Side-chain changes in a nanobody against ribonuclease H

The target is ribonuclease H: MKEKPVVGIATDGAHSAKERLTRFRAVDLSSGKELFSKAIGNWTNNIGEFLGIVEAVRYVMEHPESPRTIYSDSITAITWYRNKQTASSRRCPALQKAEIFLKVMEARIKDIEVLHWDNRLWGEIPDDFGNK

The starting binder is a nanobody, numbered sequentially rather than by an antibody scheme: QLQLVESGGGLVQAGGSLRLSCTASGFSVGMGWFRQGPGKEREFVASISLIEDGTYYADSVKGRFTISRDNAKNTLYLQMNSLKSEDTAVYYCAADDLYNTNPLDQLDQSDYWGKGTRVTVSS

The two are predicted to dock like this:
Amino acid sequence: MKEKPVVGIATDGAHSAKERLTRFRAVDLSSGKELFSKAIGNWTNNIGEFLGIVEAVRYVMEHPESPRTIYSDSITAITWYRNKQTASSRRCPALQKAEIFLKVMEARIKDIEVLHWDNRLWGEIPDDFGNK
Amino acid sequence: QLQLVESGGGLVQAGGSLRLSCTASGFSVGMGWFRQGPGKEREFVASISLIEDGTYYADSVKGRFTISRDNAKNTLYLQMNSLKSEDTAVYYCAADDLYNTNPLDQLDQSDYWGKGTRVTVSS
Repeated sequence: MKEKPVVGIATDGAHSAKERLTRFRAVDLSSGKELFSKAIGNWTNNIGEFLGIVEAVRYVMEHPESPRTIYSDSITAITWYRNKQTASSRRCPALQKAEIFLKVMEARIKDIEVLHWDNRLWGEIPDDFGNK
Repeated sequence: QLQLVESGGGLVQAGGSLRLSCTASGFSVGMGWFRQGPGKEREFVASISLIEDGTYYADSVKGRFTISRDNAKNTLYLQMNSLKSEDTAVYYCAADDLYNTNPLDQLDQSDYWGKGTRVTVSS
């Protein structure tokens, strides 16, 4: 049985075909504060979701006071994170850099949890770009 | 914002050695050293990239300078041996941002630079 998380960092990513941008952001679950919001070029939803997790991990490393649990509703992005290897057909330099980051920093990020946010059980992840 | 702080500069006699350090506030895949001598434009010295585990040197420093990094400490080093008067310059550290999509071989176009450390080689 899993209760809705109230402590941690929620991440999300999205691609806007209209804007031709891939975005990722994160919020602190307990305070609702936006921790970061970034955009890169015209890539994919999965790339955005994955980079959201990676940036959240970097945030935790740089902020010792932060929660050390990260939530994502993207199974693909979580799988890429755990494997430290993406399976995108797109050649995005940020993916390659992020994969290297995860491999090189493995020992320093071992204690950071990346867990699945179940939208069916807990409602839409709080940092969702699609939420108005 | 990625912050870079250089150290280790100073006055040294020709033929001597000096080791520069650059501590970064966060992780970067590519880092490098540039220098600007009196009355000259800033020029590339050396860079190191984790993508192909590659090191690159300007022809003027090959065989004399060695670039290295400590990823756990986010620190870049430049070991400078057999120093010459023409090595006199302010040495700058530069680093690639993790999420910019520019090619890594364009480190000179990075937004992240240190304030520099002065190296003076006396003859």

All structures and binding effects described here are computed predictions, not experimental measurements.

The first candidate carries F27I. In the starting design, which is the initial template, binder Phe27 rests against target Phe101, Val104 and Met105. Were the binder to take on F27I, the predicted result would be a loss of binding. No reliable bound structure emerges, but the shorter, branched isoleucine probably cannot cover this hydrophobic helix surface as the ring does.

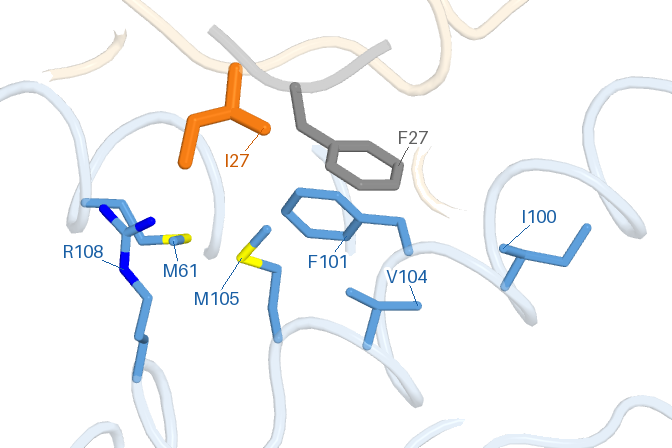
F27I near target Phe101, Val104 and Met105, with the old side chain gray, the new one orange and target residues blue. Each close-up shows one of several predicted models, with close polar atoms joined by dashes; the text counts only contacts that most of the models share.

Y99A removes a binder ring that contacts target Phe24, Lys38, Leu51 and Glu55 and hydrogen-bonds to Glu55. The change has essentially no effect on predicted binding, and the template stays. Alanine only grazes the target. Binder Asp97 trades its backbone hydrogen bond to target Lys97 for salt bridges with Lys38 and Arg58, while binder Leu98 reaches target Phe101. These gains may offset the missing ring.

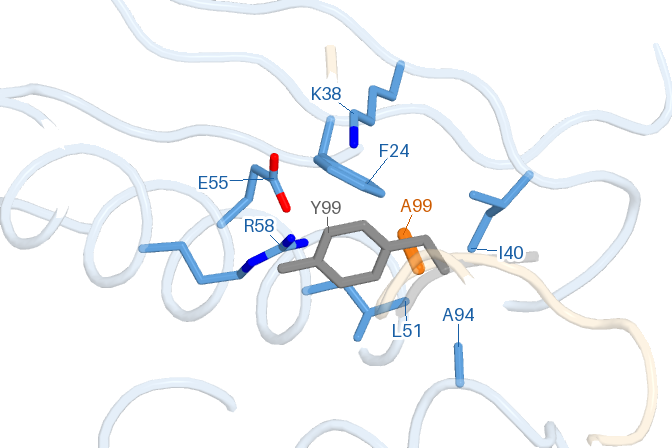
Y99A among target Phe24, Lys38, Leu51, Glu55 and Arg58.

Binder Asp96 forms a salt bridge with target Lys97, and D96T replaces it with a neutral residue. This variant is predicted to bind far less strongly than the template. Its placement on the target is uncertain, though the lost charge pairing is the likely cause.

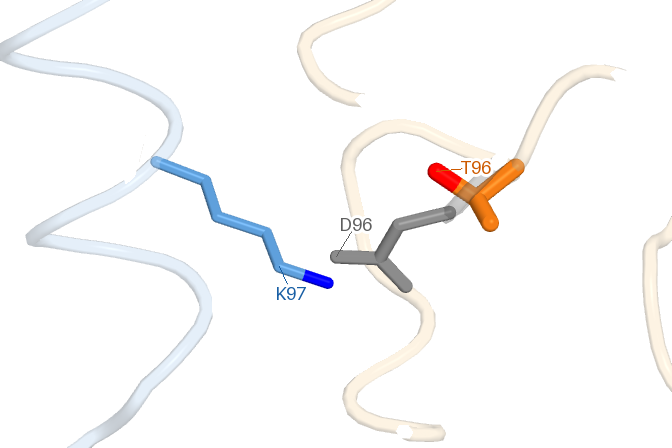
D96T beside target Lys97.

Y99R puts arginine in place of the binder tyrosine that lies against target Phe24, Lys38, Leu51 and Glu55. In this variant, modelled recognition of the target is much poorer than in the template, and no dependable complex is obtained. Since alanine is tolerated, losing the ring cannot be the whole explanation. A long, positive side chain may be unwelcome in a partly hydrophobic site near target Lys38 and Arg58.

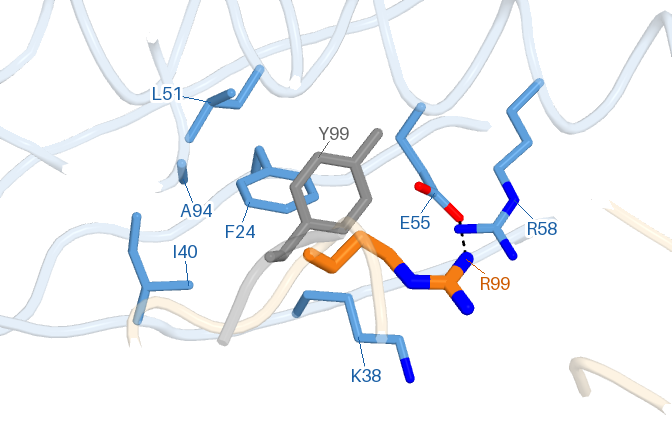
Y99R among target Phe24, Lys38, Leu51, Glu55 and Arg58.

L104Q swaps binder Leu104, which leans on target Lys97, for a polar amide. Carrying it, the binder is improved in predicted binding, and this candidate becomes the template. Gln104 has no consistent contact with the target, so direct contacts do not explain the gain. Glutamine may simply suit a position open to water.

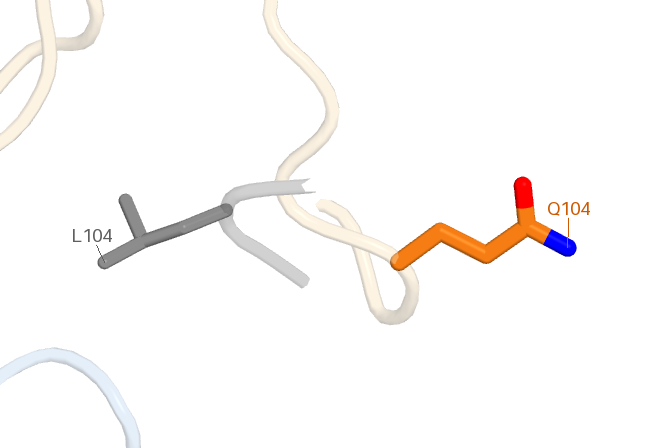
L104Q, with the old binder laid onto the new pose and no target residue near enough to draw.

In this template, binder Ile51 only brushes target Ile100, and I51S makes it small and polar. Computed binding by the variant trails that of the template, with no clear docking position. So light a contact hardly accounts for the loss; isoleucine may also support the binder's own loop.

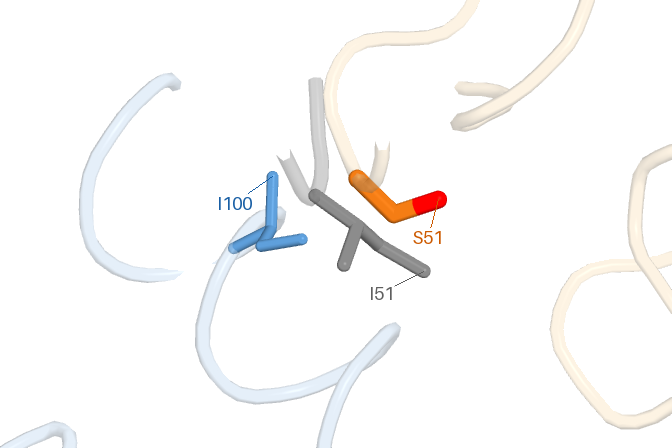
I51S next to target Ile100.

D96T now comes on the Gln104 template, where binder Asp96 still pairs with target Lys97. Were the binder to adopt it, binding would be expected to weaken. This time a complex can be modelled, and Thr96 scarcely reaches the lysine, which suggests that a hydroxyl cannot stand in for the negative charge.

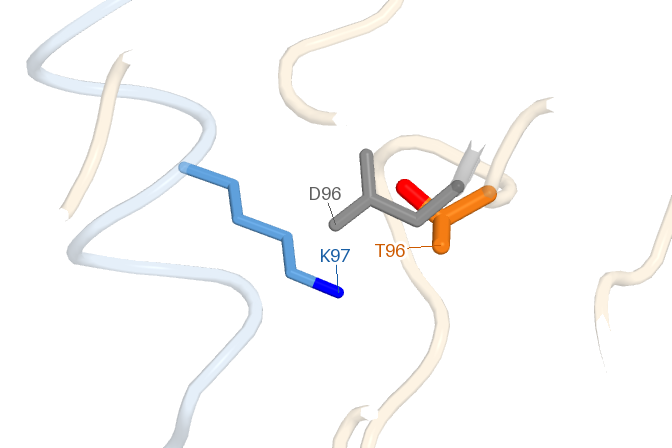
D96T shown with target Lys97.

I51R places a long, charged side chain where binder Ile51 lightly meets target Ile100. The change greatly weakens predicted binding and leaves no trustworthy structure to inspect. Together with the serine result, it suggests that this position prefers a hydrophobic residue, with arginine's bulk or charge adding a further penalty.

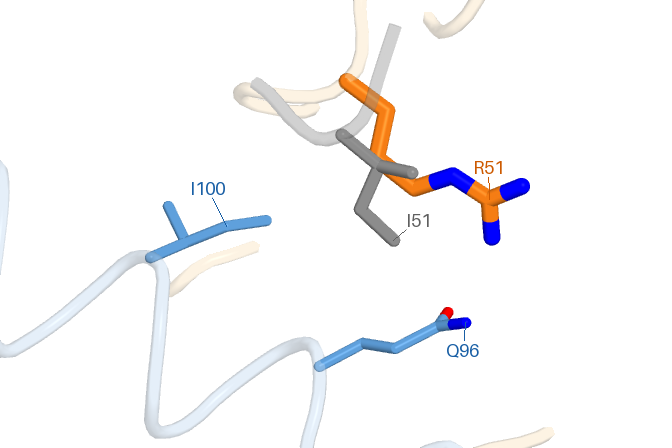
I51R near target Gln96 and Ile100.

Binder Leu98 sits against target Arg58, Lys97 and Phe101, and L98M gives it an unbranched side chain. The variant is computed to bind more strongly than the template and replaces it, keeping Gln104. Met98 touches the same residues, and binder Thr101 gains a hydrogen bond to target Trp43. Flexible methionine plausibly fits better between the aromatic ring and the hydrocarbon stems of the basic residues.

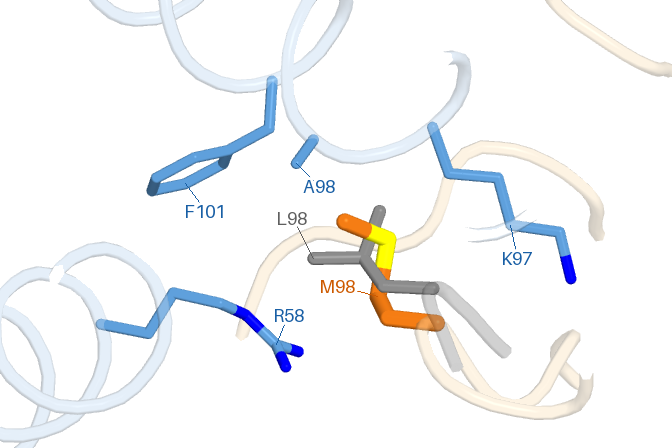
L98M among target Arg58, Lys97, Ala98 and Phe101.

M98Y brings an aromatic ring to that same site between target Arg58, Lys97 and Phe101. In this variant, predicted recognition is far poorer than in the template, and the binder finds no convincing bound position. A space that accepts leucine and methionine is probably too tight for a broad, rigid ring.

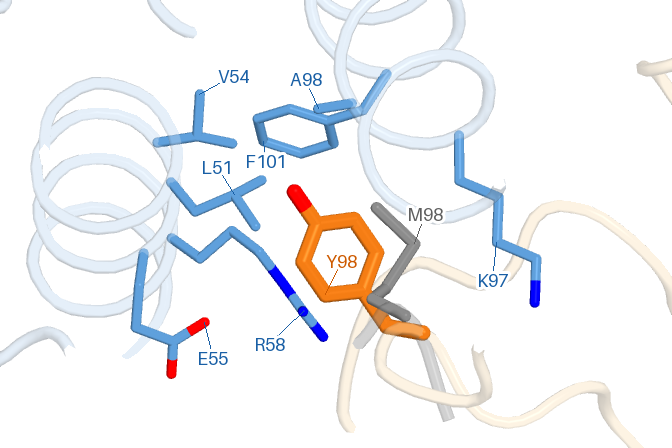
M98Y surrounded by target Val54, Glu55, Arg58, Lys97, Ala98 and Phe101.

G26R adds a long, basic side chain at binder Gly26, which makes only glancing contact with target Glu62. With this change, the binder is improved in modelled binding, and Arg26 joins Met98 and Gln104 in the template. The arginine forms salt bridges with target Glu55 and Glu62 and lies against Arg58 and Glu62. Binder Met98 also reaches target Ala98, and binder Tyr99 hydrogen-bonds to target Arg58. Pairing with the glutamates apparently outweighs repulsion from nearby target Lys38 and Arg58.

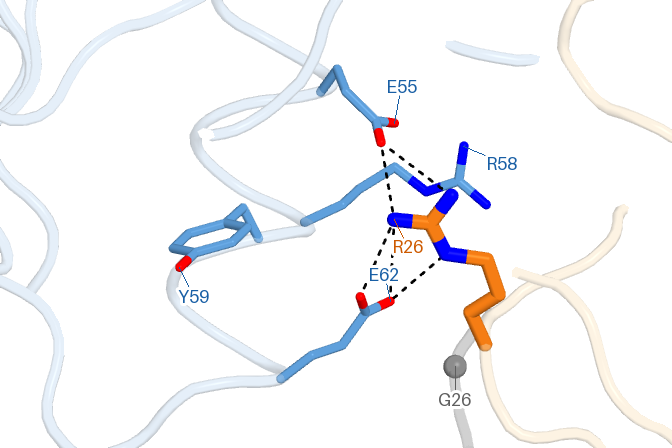
G26R alongside target Glu55, Arg58, Tyr59 and Glu62.

D97A trims binder Asp97, whose contact with the target is a backbone hydrogen bond to Lys97. Predicted binding by this variant falls short of the template's. The hydrogen bond survives and binder Asp105 gains a salt bridge to target Lys97, but binder Met98 and Thr101 lose touch with target Ala98 and Cys92, respectively. The aspartate may act indirectly, by holding its loop in shape.

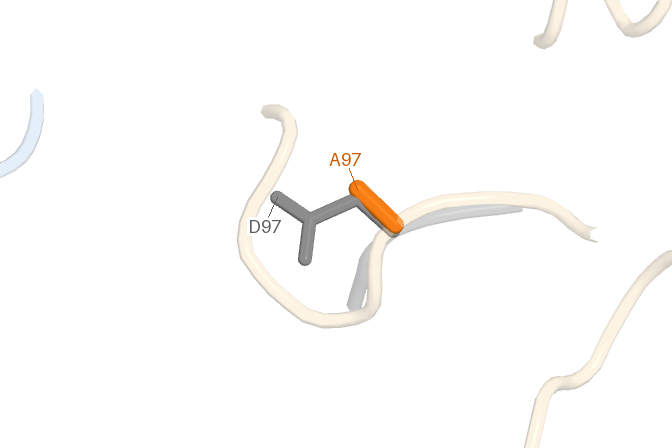
D97A, with no target residue close enough to draw.

D96G removes the binder side chain that pairs with target Lys97. Were the binder to take it on, the expected result would be a large loss of binding. The complex cannot be modelled with confidence. As with threonine, the missing charge is the likely problem, and glycine may also loosen the loop.

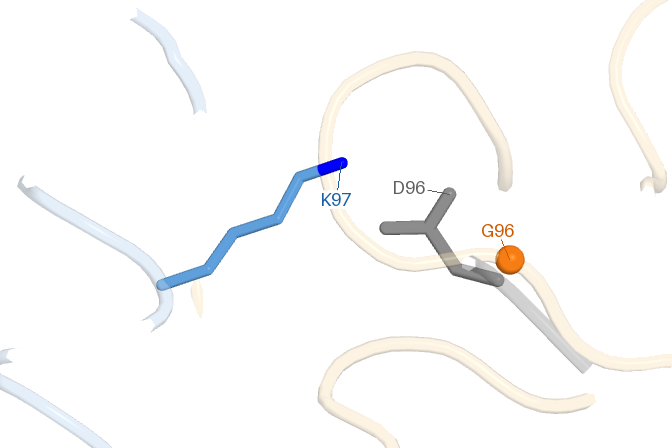
D96G near target Lys97, with the variant laid onto the earlier design's pose.

F27Y adds a hydroxyl to binder Phe27, which covers target Phe101, Val104 and Met105 and now also has a backbone hydrogen bond to target Arg58. The change sharply weakens computed binding. Tyr27 keeps these contacts except the one with Val104, a small difference for so large an effect. The hydroxyl may be costly to bury against a nonpolar patch, which, given the isoleucine result, seems selective for both shape and polarity.

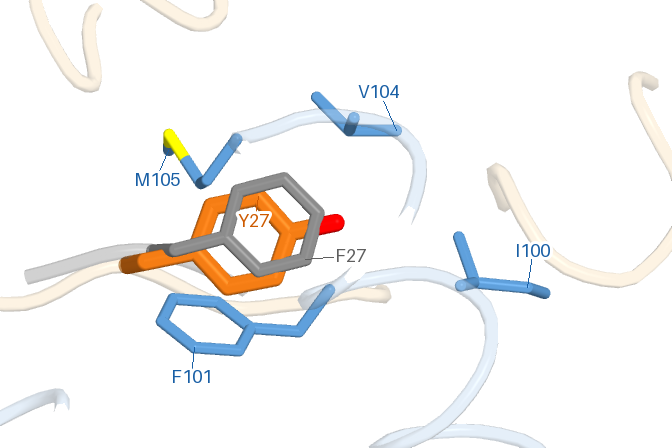
F27Y facing target Ile100, Phe101, Val104 and Met105.

R26Y exchanges the binder arginine that bridges target Glu55 and Glu62 for a neutral ring. The variant is predicted to bind much less strongly than the template. Tyr26 still lies against target Arg58 and Glu62, but the salt bridges vanish. Binder Tyr99 loses its hydrogen bond to target Arg58 and binder Thr101 leaves target Cys92, although binder Ile51 gains contact with target Gln96. Bulk alone seems a poor substitute for charge.

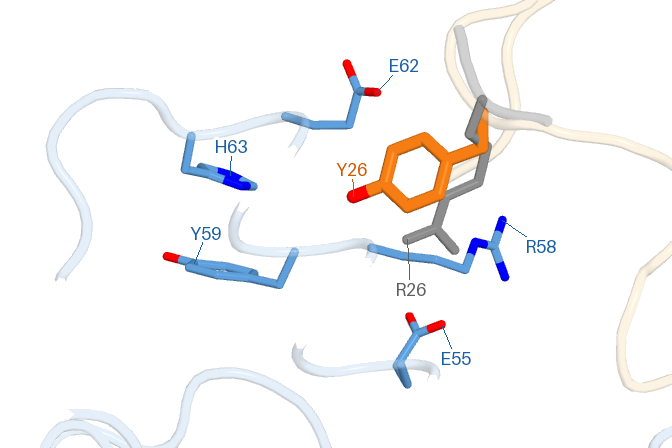
R26Y alongside target Glu55, Arg58, Tyr59, Glu62 and His63.

Binder Leu50 rests on target Ile100, and L50G takes its side chain away. In this variant, modelled recognition is poorer than in the template. Gly50 hardly meets the isoleucine, and binder Thr101 loses both its hydrogen bond to target Trp43 and its contact with Cys92. Leucine probably supplies hydrophobic contact and helps seat the binder as a whole.

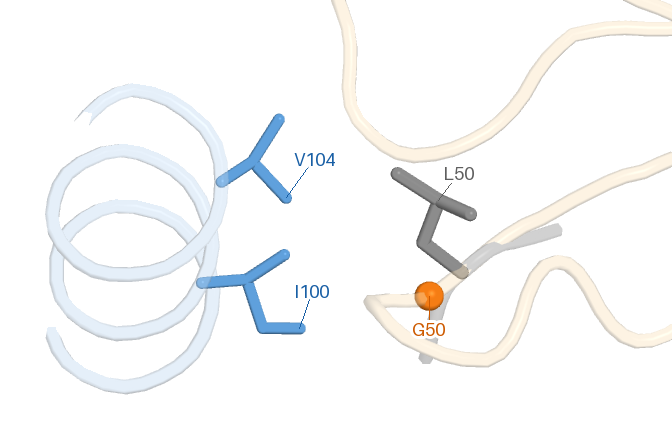
L50G near target Ile100 and Val104.

R26H puts histidine where binder Arg26 pairs with target Glu55 and Glu62. Carrying it, the binder is severely impaired in predicted binding relative to the template. His26 touches target Arg58 and hydrogen-bonds to Glu62, but forms no salt bridges, and the bond from binder Tyr99 to target Arg58 again disappears. Histidine is shorter and mostly neutral, so it probably cannot engage both glutamates.

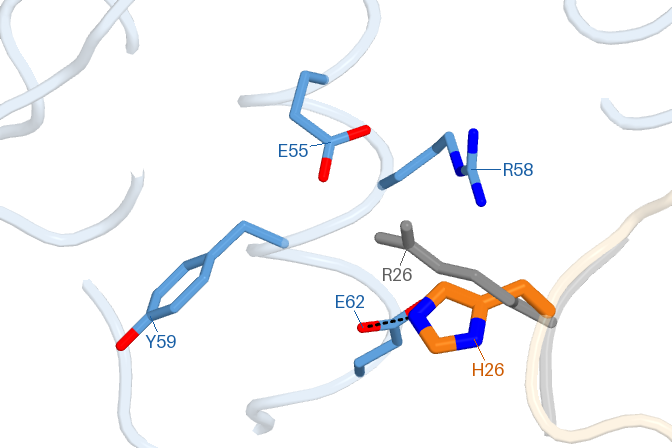
R26H beside target Glu55, Arg58, Tyr59 and Glu62.

L50Y enlarges the binder residue that sits on target Ile100. Computed binding by this variant resembles that of the template, so leucine stays. Tyr50 contacts target Ile100 and Val104, and binder Ile51 reaches target Gln96. The site seems to need a substantial side chain and to have room for a ring, but the added contact brings no clear benefit.

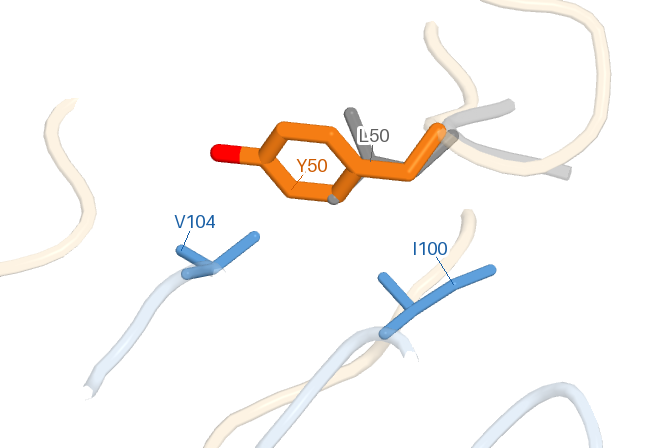
L50Y near target Ile100 and Val104.

The best design overall carries G26R/L98M/L104Q. Its interface is modelled with confidence, and it is predicted to bind far better than the start: QLQLVESGGGLVQAGGSLRLSCTASRFSVGMGWFRQGPGKEREFVASISLIEDGTYYADSVKGRFTISRDNAKNTLYLQMNSLKSEDTAVYYCAADDMYNTNPQDQLDQSDYWGKGTRVTVSS

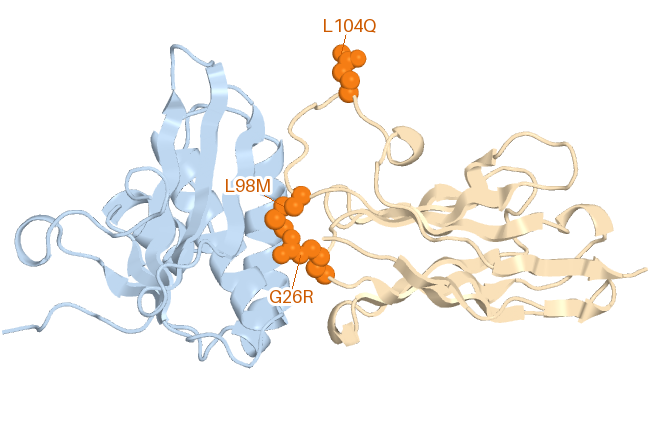
The whole final complex, with the target pale blue, the binder pale orange and the G26R/L98M/L104Q side chains as orange spheres.

Against this target, the predictions favor a binder that combines well-placed charges with closely fitted hydrophobic groups. The charges are arginine at binder position 26, spanning target Glu55 and Glu62, and aspartate at 96, facing target Lys97. The hydrophobic fit comes from phenylalanine at binder position 27 on target Phe101, Val104 and Met105, methionine at 98 between target Arg58, Lys97 and Phe101, and leucine or tyrosine at 50 on target Ile100. Binder Ile51, Asp97 and Gln104 are also favored, perhaps for indirect reasons, while binder Tyr99 can give way to alanine despite its broad contacts.

The predictions disfavor uncharged replacements at binder positions 26, 96 and 97, isoleucine or tyrosine at 27, a bulky ring at 98, arginine at 51 or 99, and shrinking 50 to glycine or 51 to serine.